Biochemist: The target is a plasmid stabilization protein from Bacteroidota, or possibly one domain of it: MKIVWTDFAIENLKIIFDYYATKANRKVAHKIRKQILNSIKQLIKNPESGQLEFYLEQLALNHRYILTKNYKIIYRMIDNKIVISDIFDVRQNPIKMNNEDRNKL

The starting binder is a nanobody, numbered sequentially along its chain: QVQLQESGGGLVQAGGSLRLSCAASRSISSFLGVNWYRQPPGMQRELVATIYSRGSTDYADSVKGRFTISRDRARNTVYLQMNSLKPEDTGVYYCNAEWIPSSGVEFPDYWGQGTQVTVSS

The predicted pose of the binder on its target:
Amino acid sequence: MKIVWTDFAIENLKIIFDYYATKANRKVAHKIRKQILNSIKQLIKNPESGQLEFYLEQLALNHRYILTKNYKIIYRMIDNKIVISDIFDVRQNPIKMNNEDRNKL
Amino acid sequence: QVQLQESGGGLVQAGGSLRLSCAASRSISSFLGVNWYRQPPGMQRELVATIYSRGSTDYADSVKGRFTISRDRARNTVYLQMNSLKPEDTGVYYCNAEWIPSSGVEFPDYWGQGTQVTVSS
């Protein structure tokens, strides 16, 4: 299966990267980015390994997540693709997960 | 692929100024960040300045207060304004960027060919 990113997920990766680059340093920012990407890479072998995301179940789109550090990596399986829909900071109120932009490609 | 082209180097007297440009073949909004490196004669390449995708900047201590990195999104160009130049600023200056493709998990680095800056005393 191939990995595809929504614009929303890419923008959240940029936000995360910039946060660590400015609040810590660029070495830490690259480490966090690498950890996120390595976690997503594991999905290629096991696309169904993530848990169903309770806070998005009303959408009936079968969103799943895997965890890395403080982030839920939220994804769907569509047409033999793994679509990375969001990278959500679990320290936020979970109701913020309901952002319609997550599903735009 | 992404192509990066530096320009604006040259010979300048100490105390002078130069503005380097890095033109990208794709939107600079697609990068995590754009970096300027320099390679002094006979030395290793060193990081000089970075502009991150959301606009924050960072500088090597040796250039803080003298160099400013900036960007023009409409022209897909990143700039390095170099003021109060010193002979130790002499070297080949390289533009470097990390690309964010919309697919996959590989984020490749891209490098320009470099532009020579020579600061005479």

Where does it sit?

Structural biologist: On a mostly helical surface, including target residues I10 to T22 and R26 to K41, beside the strand from I3 to W5. The binder's CDR1 and CDR2 lie around the target's K14, F17 and D18, while CDR3 reaches the strand. All the structures and binding effects here come from computation, not experiment.

Biochemist: What does the replacement G104L do? This CDR3 glycine makes backbone hydrogen bonds to the target's I3 and W5.

Structural biologist: The modelled interface deteriorates sharply, and no reliable pose emerges. Leucine may be hard to accommodate where the two backbones pair, though that is only an inference.

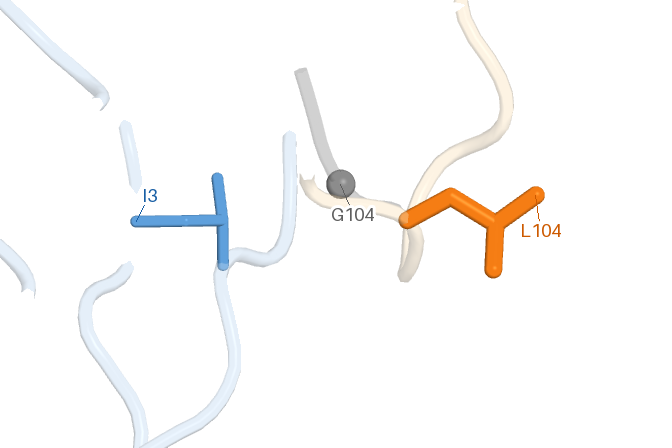
G104L beside the target's I3, with the old residue gray, the new side chain orange and the target blue. In every panel, a dashed line is a polar contact in that particular model; the text follows the consensus of the predictions, so the two can differ.

Biochemist: Next door, the binder's V105 rests against the target's I3, I40 and K41. What about V105Q?

Structural biologist: Again there is a large deterioration, with no trustworthy placement of the binder. A longer, polar amide probably suits those isoleucines poorly.

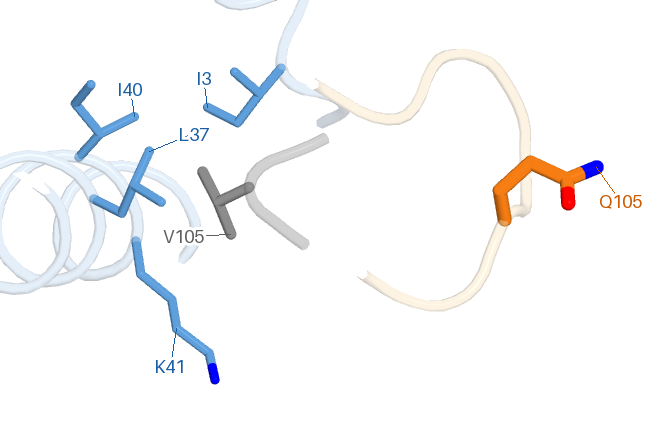
V105Q laid onto the earlier pose, with the target's I3, L37, I40 and K41.

Biochemist: In CDR2, T50 hydrogen-bonds to the target's R26, and Y52 lies against its F17 and A21. How does T50E/Y52K fare?

Structural biologist: The modelled interface deteriorates, and the pose becomes uncertain. Losing the ring against a nonpolar patch could be responsible, but the replacements cannot be separated.

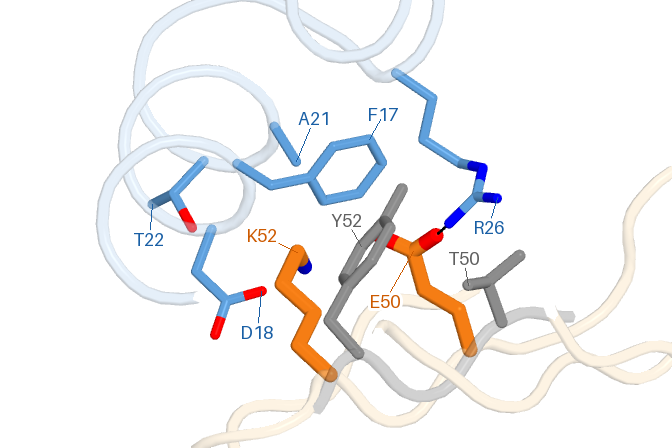
T50E/Y52K with the target's F17, D18, A21, T22 and R26.

Biochemist: The binder's L32, in CDR1, touches the target's K14, F17 and R33. And with L32I?

Structural biologist: The modelled interface holds level, so the starting design remains the running best. Isoleucine touches only F17, perhaps preserving the hydrophobic contact that matters most.

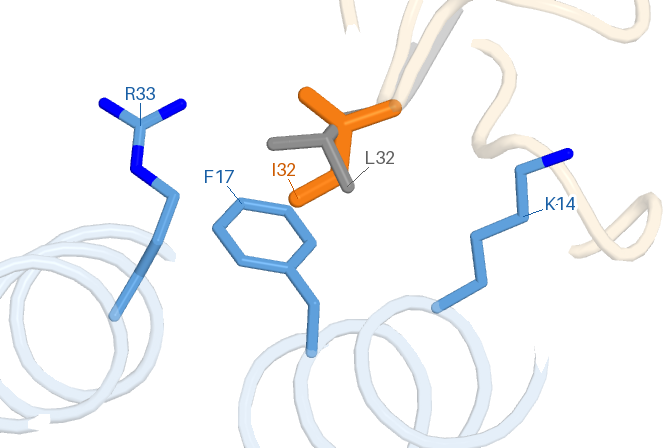
L32I with the target's K14, F17 and R33.

Biochemist: G104I/F107Y alters the glycine on the target's strand and the CDR3 phenylalanine against its L13 and L37. What happens?

Structural biologist: The modelled interface deteriorates severely, leaving no dependable pose. Given G104L, I suspect the branched hydrophobic residue at 104, but the tyrosine could contribute.

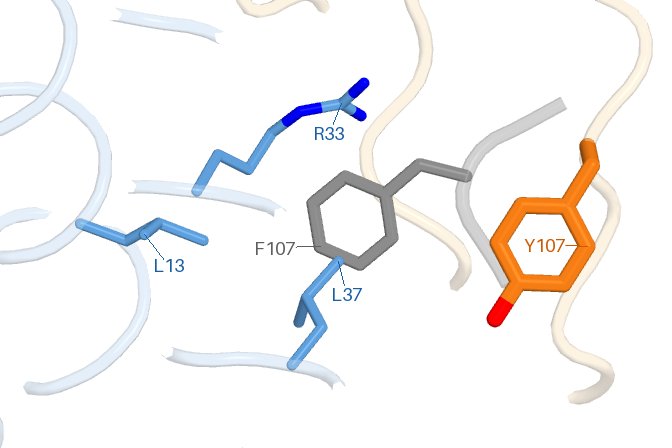
F107Y laid onto the earlier pose, with the target's L13, R33 and L37.

Biochemist: The binder's S102 pairs its backbone with the target's W5. What comes of S102R?

Structural biologist: The modelled interface improves, making this the running best. Arginine keeps the backbone bond and adds a salt bridge to the target's D7. That charge pairing likely explains the gain, even though the binder's R54 loses its bridge to the target's E11.

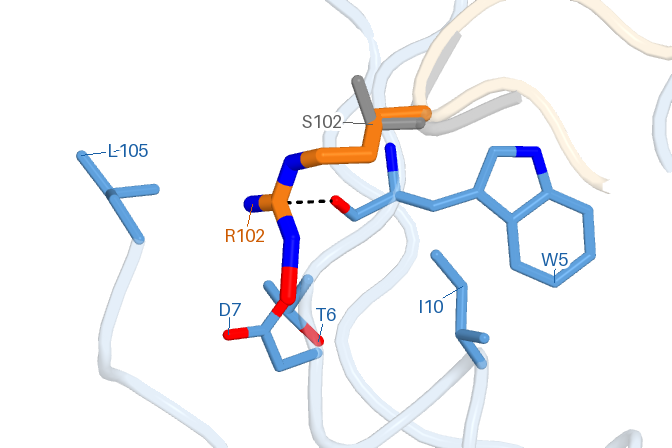
S102R with the target's W5, T6, D7, I10 and L105.

Biochemist: On that background, take L32F/S103T. The leucine now contacts the target's F17 and R33, and the CDR3 serine only grazes its strand.

Structural biologist: This step improves the modelled interface, and both replacements join R102 in the running best. F32 spans the target's L13, K14, F17 and R33, while T103 stays peripheral. The binder's Y52, V105 and F107 pick up the target's T22, L37 and R33, respectively, though the binder's E106 loses its salt bridge to K41 and F107 leaves W5. The broader ring at 32 is a plausible cause, but it is not isolated.

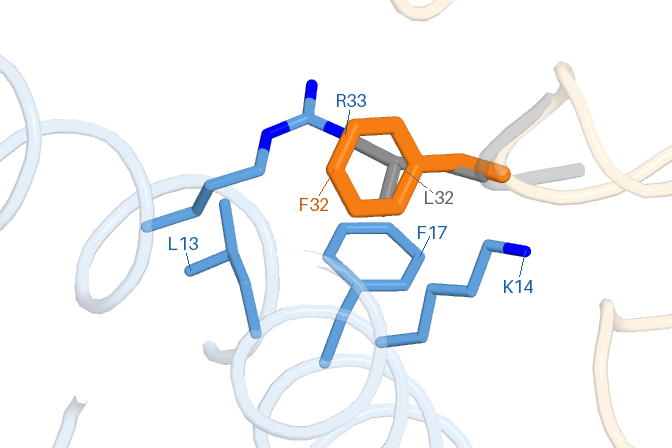
L32F with the target's L13, K14, F17 and R33.

Biochemist: What about D58E/F107V? The CDR2 aspartate has no stable partner, and the phenylalanine covers the target's L13, R33 and L37.

Structural biologist: The modelled interface is essentially unchanged. E58 brushes the target's R26, and V107 keeps only R33. A new hydrogen bond from the binder's E98 to the target's H30 may offset the lost packing.

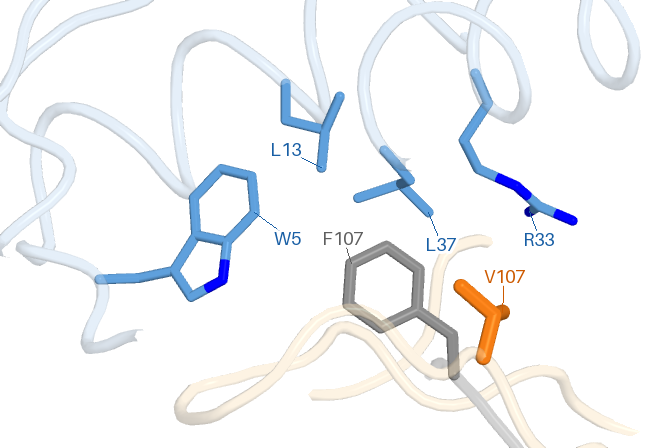
F107V with the target's W5, L13, R33 and L37.

Biochemist: Neither G33 in CDR1 nor D109 in CDR3 touches the target consistently. How does G33N/D109E compare with the running best?

Structural biologist: It comes out about even. N33 skims the target's F17 and R26, E109 finds no partner, and the binder's F107 regains the target's W5. These changes seem too marginal to matter.

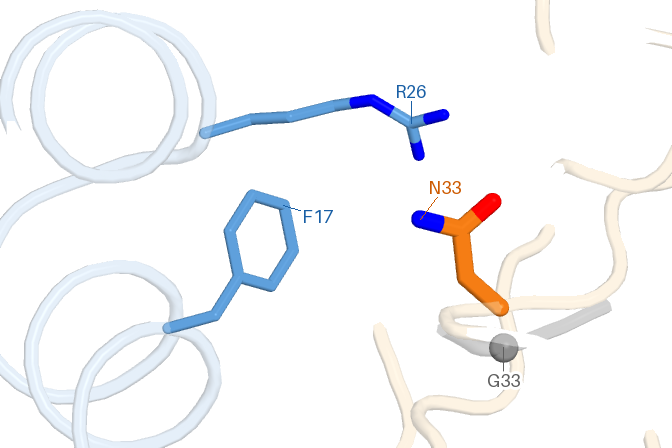
G33N with the target's F17 and R26.

Biochemist: And F107V alone, replacing the ring against the target's L13, R33 and L37?

Structural biologist: The modelled interface neither improves nor deteriorates. Valine only lightly touches R33 and L37, and the bond from the binder's E98 to the target's H30 reappears. The ring seems dispensable, and D58E apparently added little.

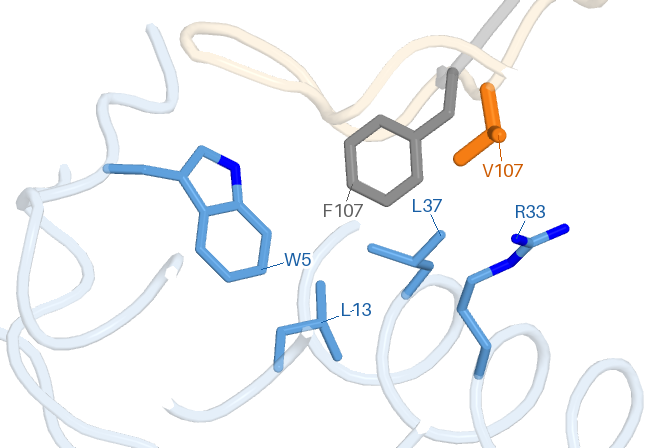
F107V alone, with the target's W5, L13, R33 and L37.

Biochemist: In CDR2, S53 touches the target's K14 and hydrogen-bonds to its D18. The binder's V105 sits among the target's I3, L37, I40 and K41. What does S53R/V105F do?

Structural biologist: It brings a large deterioration in the modelled interface. The pose shifts: R53 bridges to the target's D7, and F105 extends to its I44. Despite new contacts elsewhere, the binder's F32 loses the target's L13 and F17, and the binder's S29 loses its bond to K14. Either larger side chain might force the move.

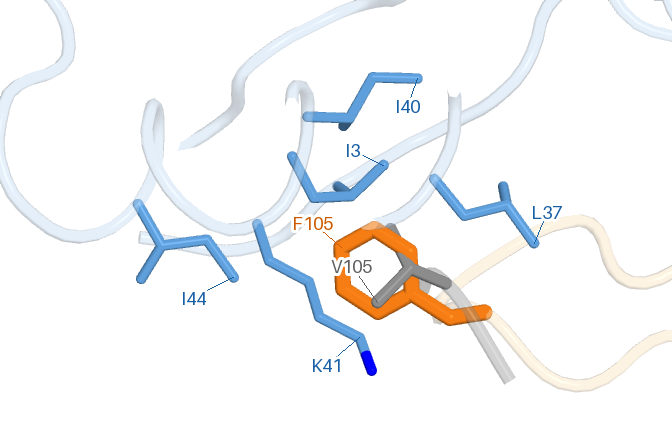
V105F with the target's I3, L37, I40, K41 and I44.

Biochemist: F32Y adds a hydroxyl to the binder's ring against the target's L13, K14, F17 and R33. With what effect?

Structural biologist: The modelled interface deteriorates. Tyrosine touches the same residues, so the contacts do not explain it. Partly burying a hydroxyl without a partner is one possibility.

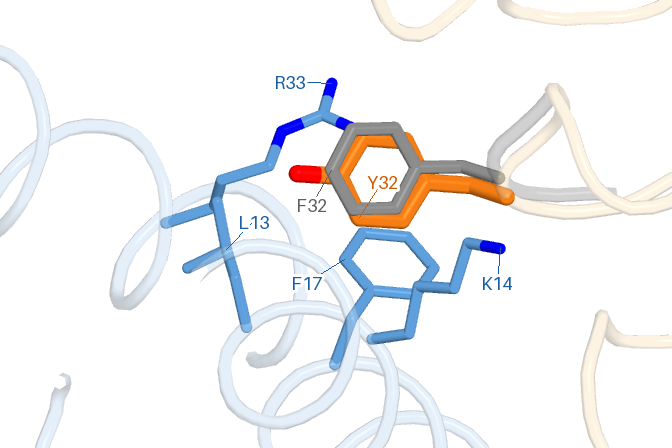
F32Y with the target's L13, K14, F17 and R33.

Biochemist: The binder's Y52 rests on the target's F17, A21 and T22. How about Y52W?

Structural biologist: No real change results. Tryptophan keeps F17 and A21 and trades T22 for R26. The binder's E98 gains polar contacts with the target's R26 and H30, and the binder's E106 bridges to K41 again, without net benefit. Either ring seems to cover this patch adequately.

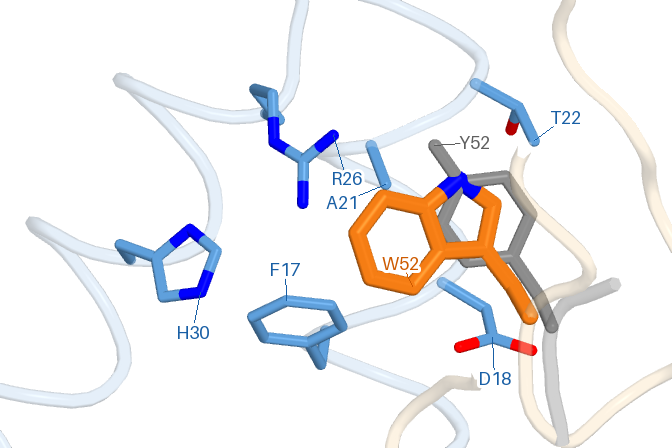
Y52W with the target's F17, D18, A21, T22, R26 and H30.

Biochemist: D58S/V105T changes the binder's unengaged aspartate and its valine against the target's I3, L37, I40 and K41. Where does that land?

Structural biologist: Level with the running best. S58 stays unengaged, T105 keeps valine's contacts, and the binder's E106 regains its bridge to K41. Threonine resembles valine in shape, so compactness may matter more here than strict hydrophobicity.

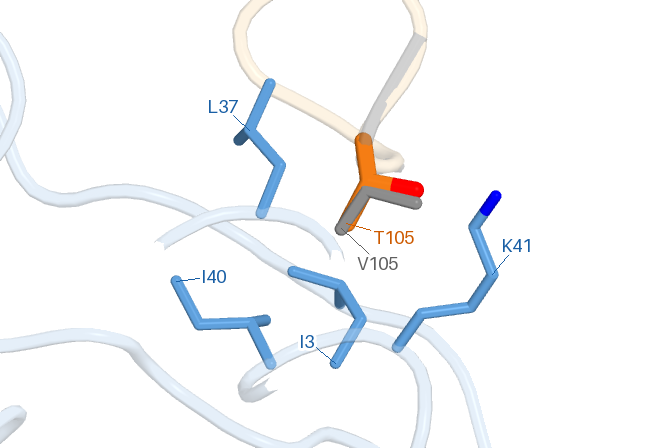
V105T with the target's I3, L37, I40 and K41.

Biochemist: And S53N/R102V? The serine touches the target's K14 and bonds to its D18, while the arginine engages its W5 and D7.

Structural biologist: The modelled interface deteriorates steeply. N53 keeps K14 but loses the bonds to D18, and V102 retains only the backbone pairing with W5. Losing polar links to both aspartates probably outweighs the return of the binder's E106 bridge to K41.

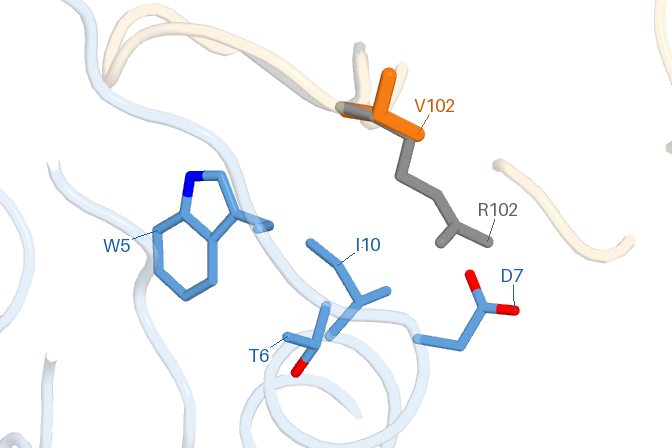
R102V with the target's W5, T6, D7 and I10.

Biochemist: What about R102K/G104R? That replaces the arginine on the target's W5 and D7, and the glycine bonded to its I3 and W5.

Structural biologist: The modelled interface stays about the same. K102 keeps the W5 bond and D7 bridge and touches the target's I10. R104 holds W5 but releases I3, while the binder's R54 regains the target's E11. So glycine is not essential, at least alongside K102. Arginine's flexible, unbranched stem may fit where leucine and isoleucine seemingly do not.

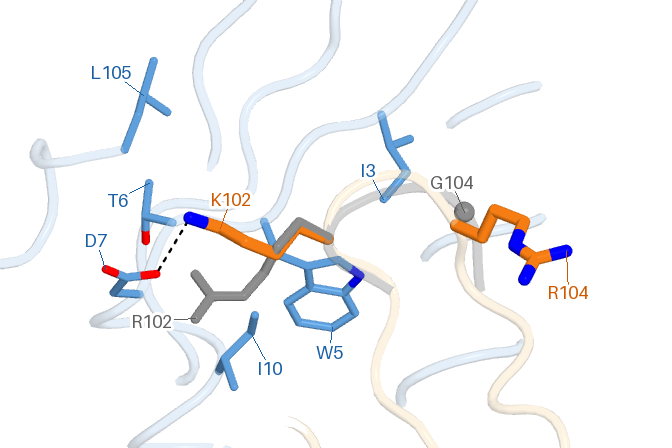
R102K/G104R with the target's I3, W5, T6, D7, I10 and L105.

Biochemist: How does F107K fare, in place of the ring on the target's L13, R33 and L37?

Structural biologist: Here the modelled interface deteriorates greatly. Lysine keeps only R33, putting positive charges close together. Since valine loses packing harmlessly, repulsion is the likelier cause.

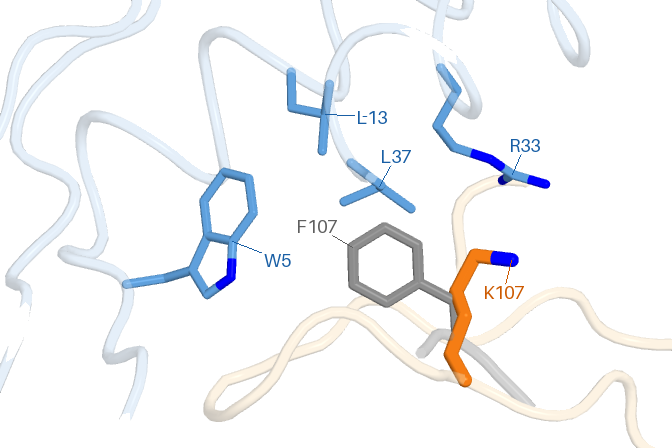
F107K with the target's W5, L13, R33 and L37.

Biochemist: And S53N/R102S, replacing the serine at the target's K14 and D18 and the arginine at its W5 and D7?

Structural biologist: The modelled interface deteriorates, though less than with S53N/R102V. N53 retains K14 and a backbone bond to D18 but lacks serine's side-chain bond. S102 pairs with W5 without bridging to D7. That fits the earlier gain from S102R, although N53 may share the cost.

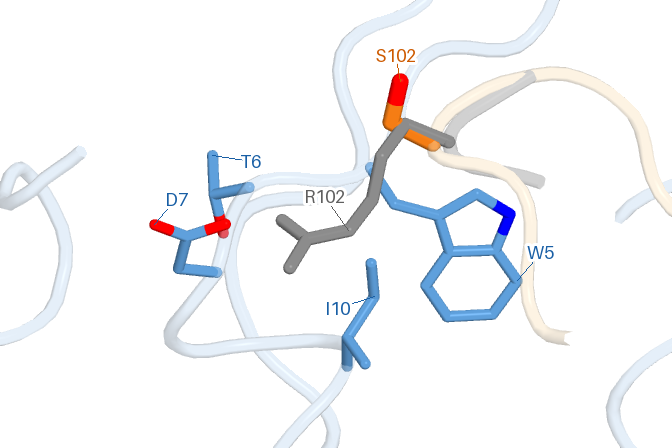
R102S with the target's W5, T6, D7 and I10.

Biochemist: Which design is best overall?

Structural biologist: The one carrying L32F/S102R/S103T. Its modelled interface is greatly improved over the start, though the prediction is only moderately confident. Its sequence is: QVQLQESGGGLVQAGGSLRLSCAASRSISSFFGVNWYRQPPGMQRELVATIYSRGSTDYADSVKGRFTISRDRARNTVYLQMNSLKPEDTGVYYCNAEWIPRTGVEFPDYWGQGTQVTVSS

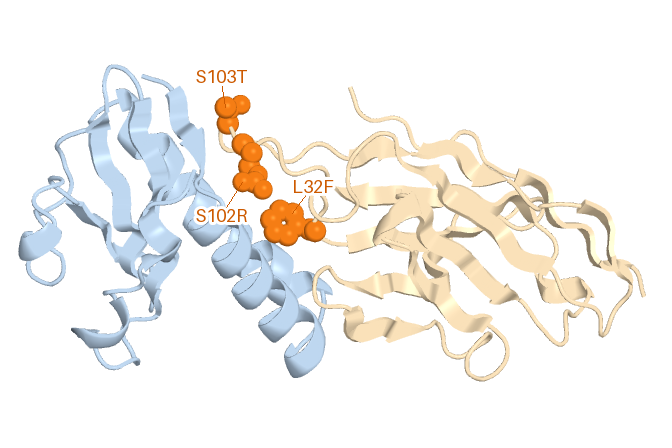
The final complex, with the target pale blue, the binder pale orange and the side chains that differ from the start as orange spheres.

Biochemist: What does this target want from a binder?

Structural biologist: The predictions favor CDR3 backbone pairing with the target's I3 and W5, with arginine, or probably lysine, at binder position 102 to meet the target's D7. They favor compact valine or threonine at 105, phenylalanine over tyrosine at 32, and an aromatic ring at 52 against the target's F17 and A21. Serine at 53 is worth keeping for the target's D18, although it is never replaced alone, and phenylalanine or valine serves at 107.

They disfavor branched hydrophobic residues at binder position 104, glutamine and possibly bulky rings at 105, and a positive charge at 107 beside the target's R33. Replacements at the loosely engaged binder positions 33, 58 and 109 bring no predicted benefit.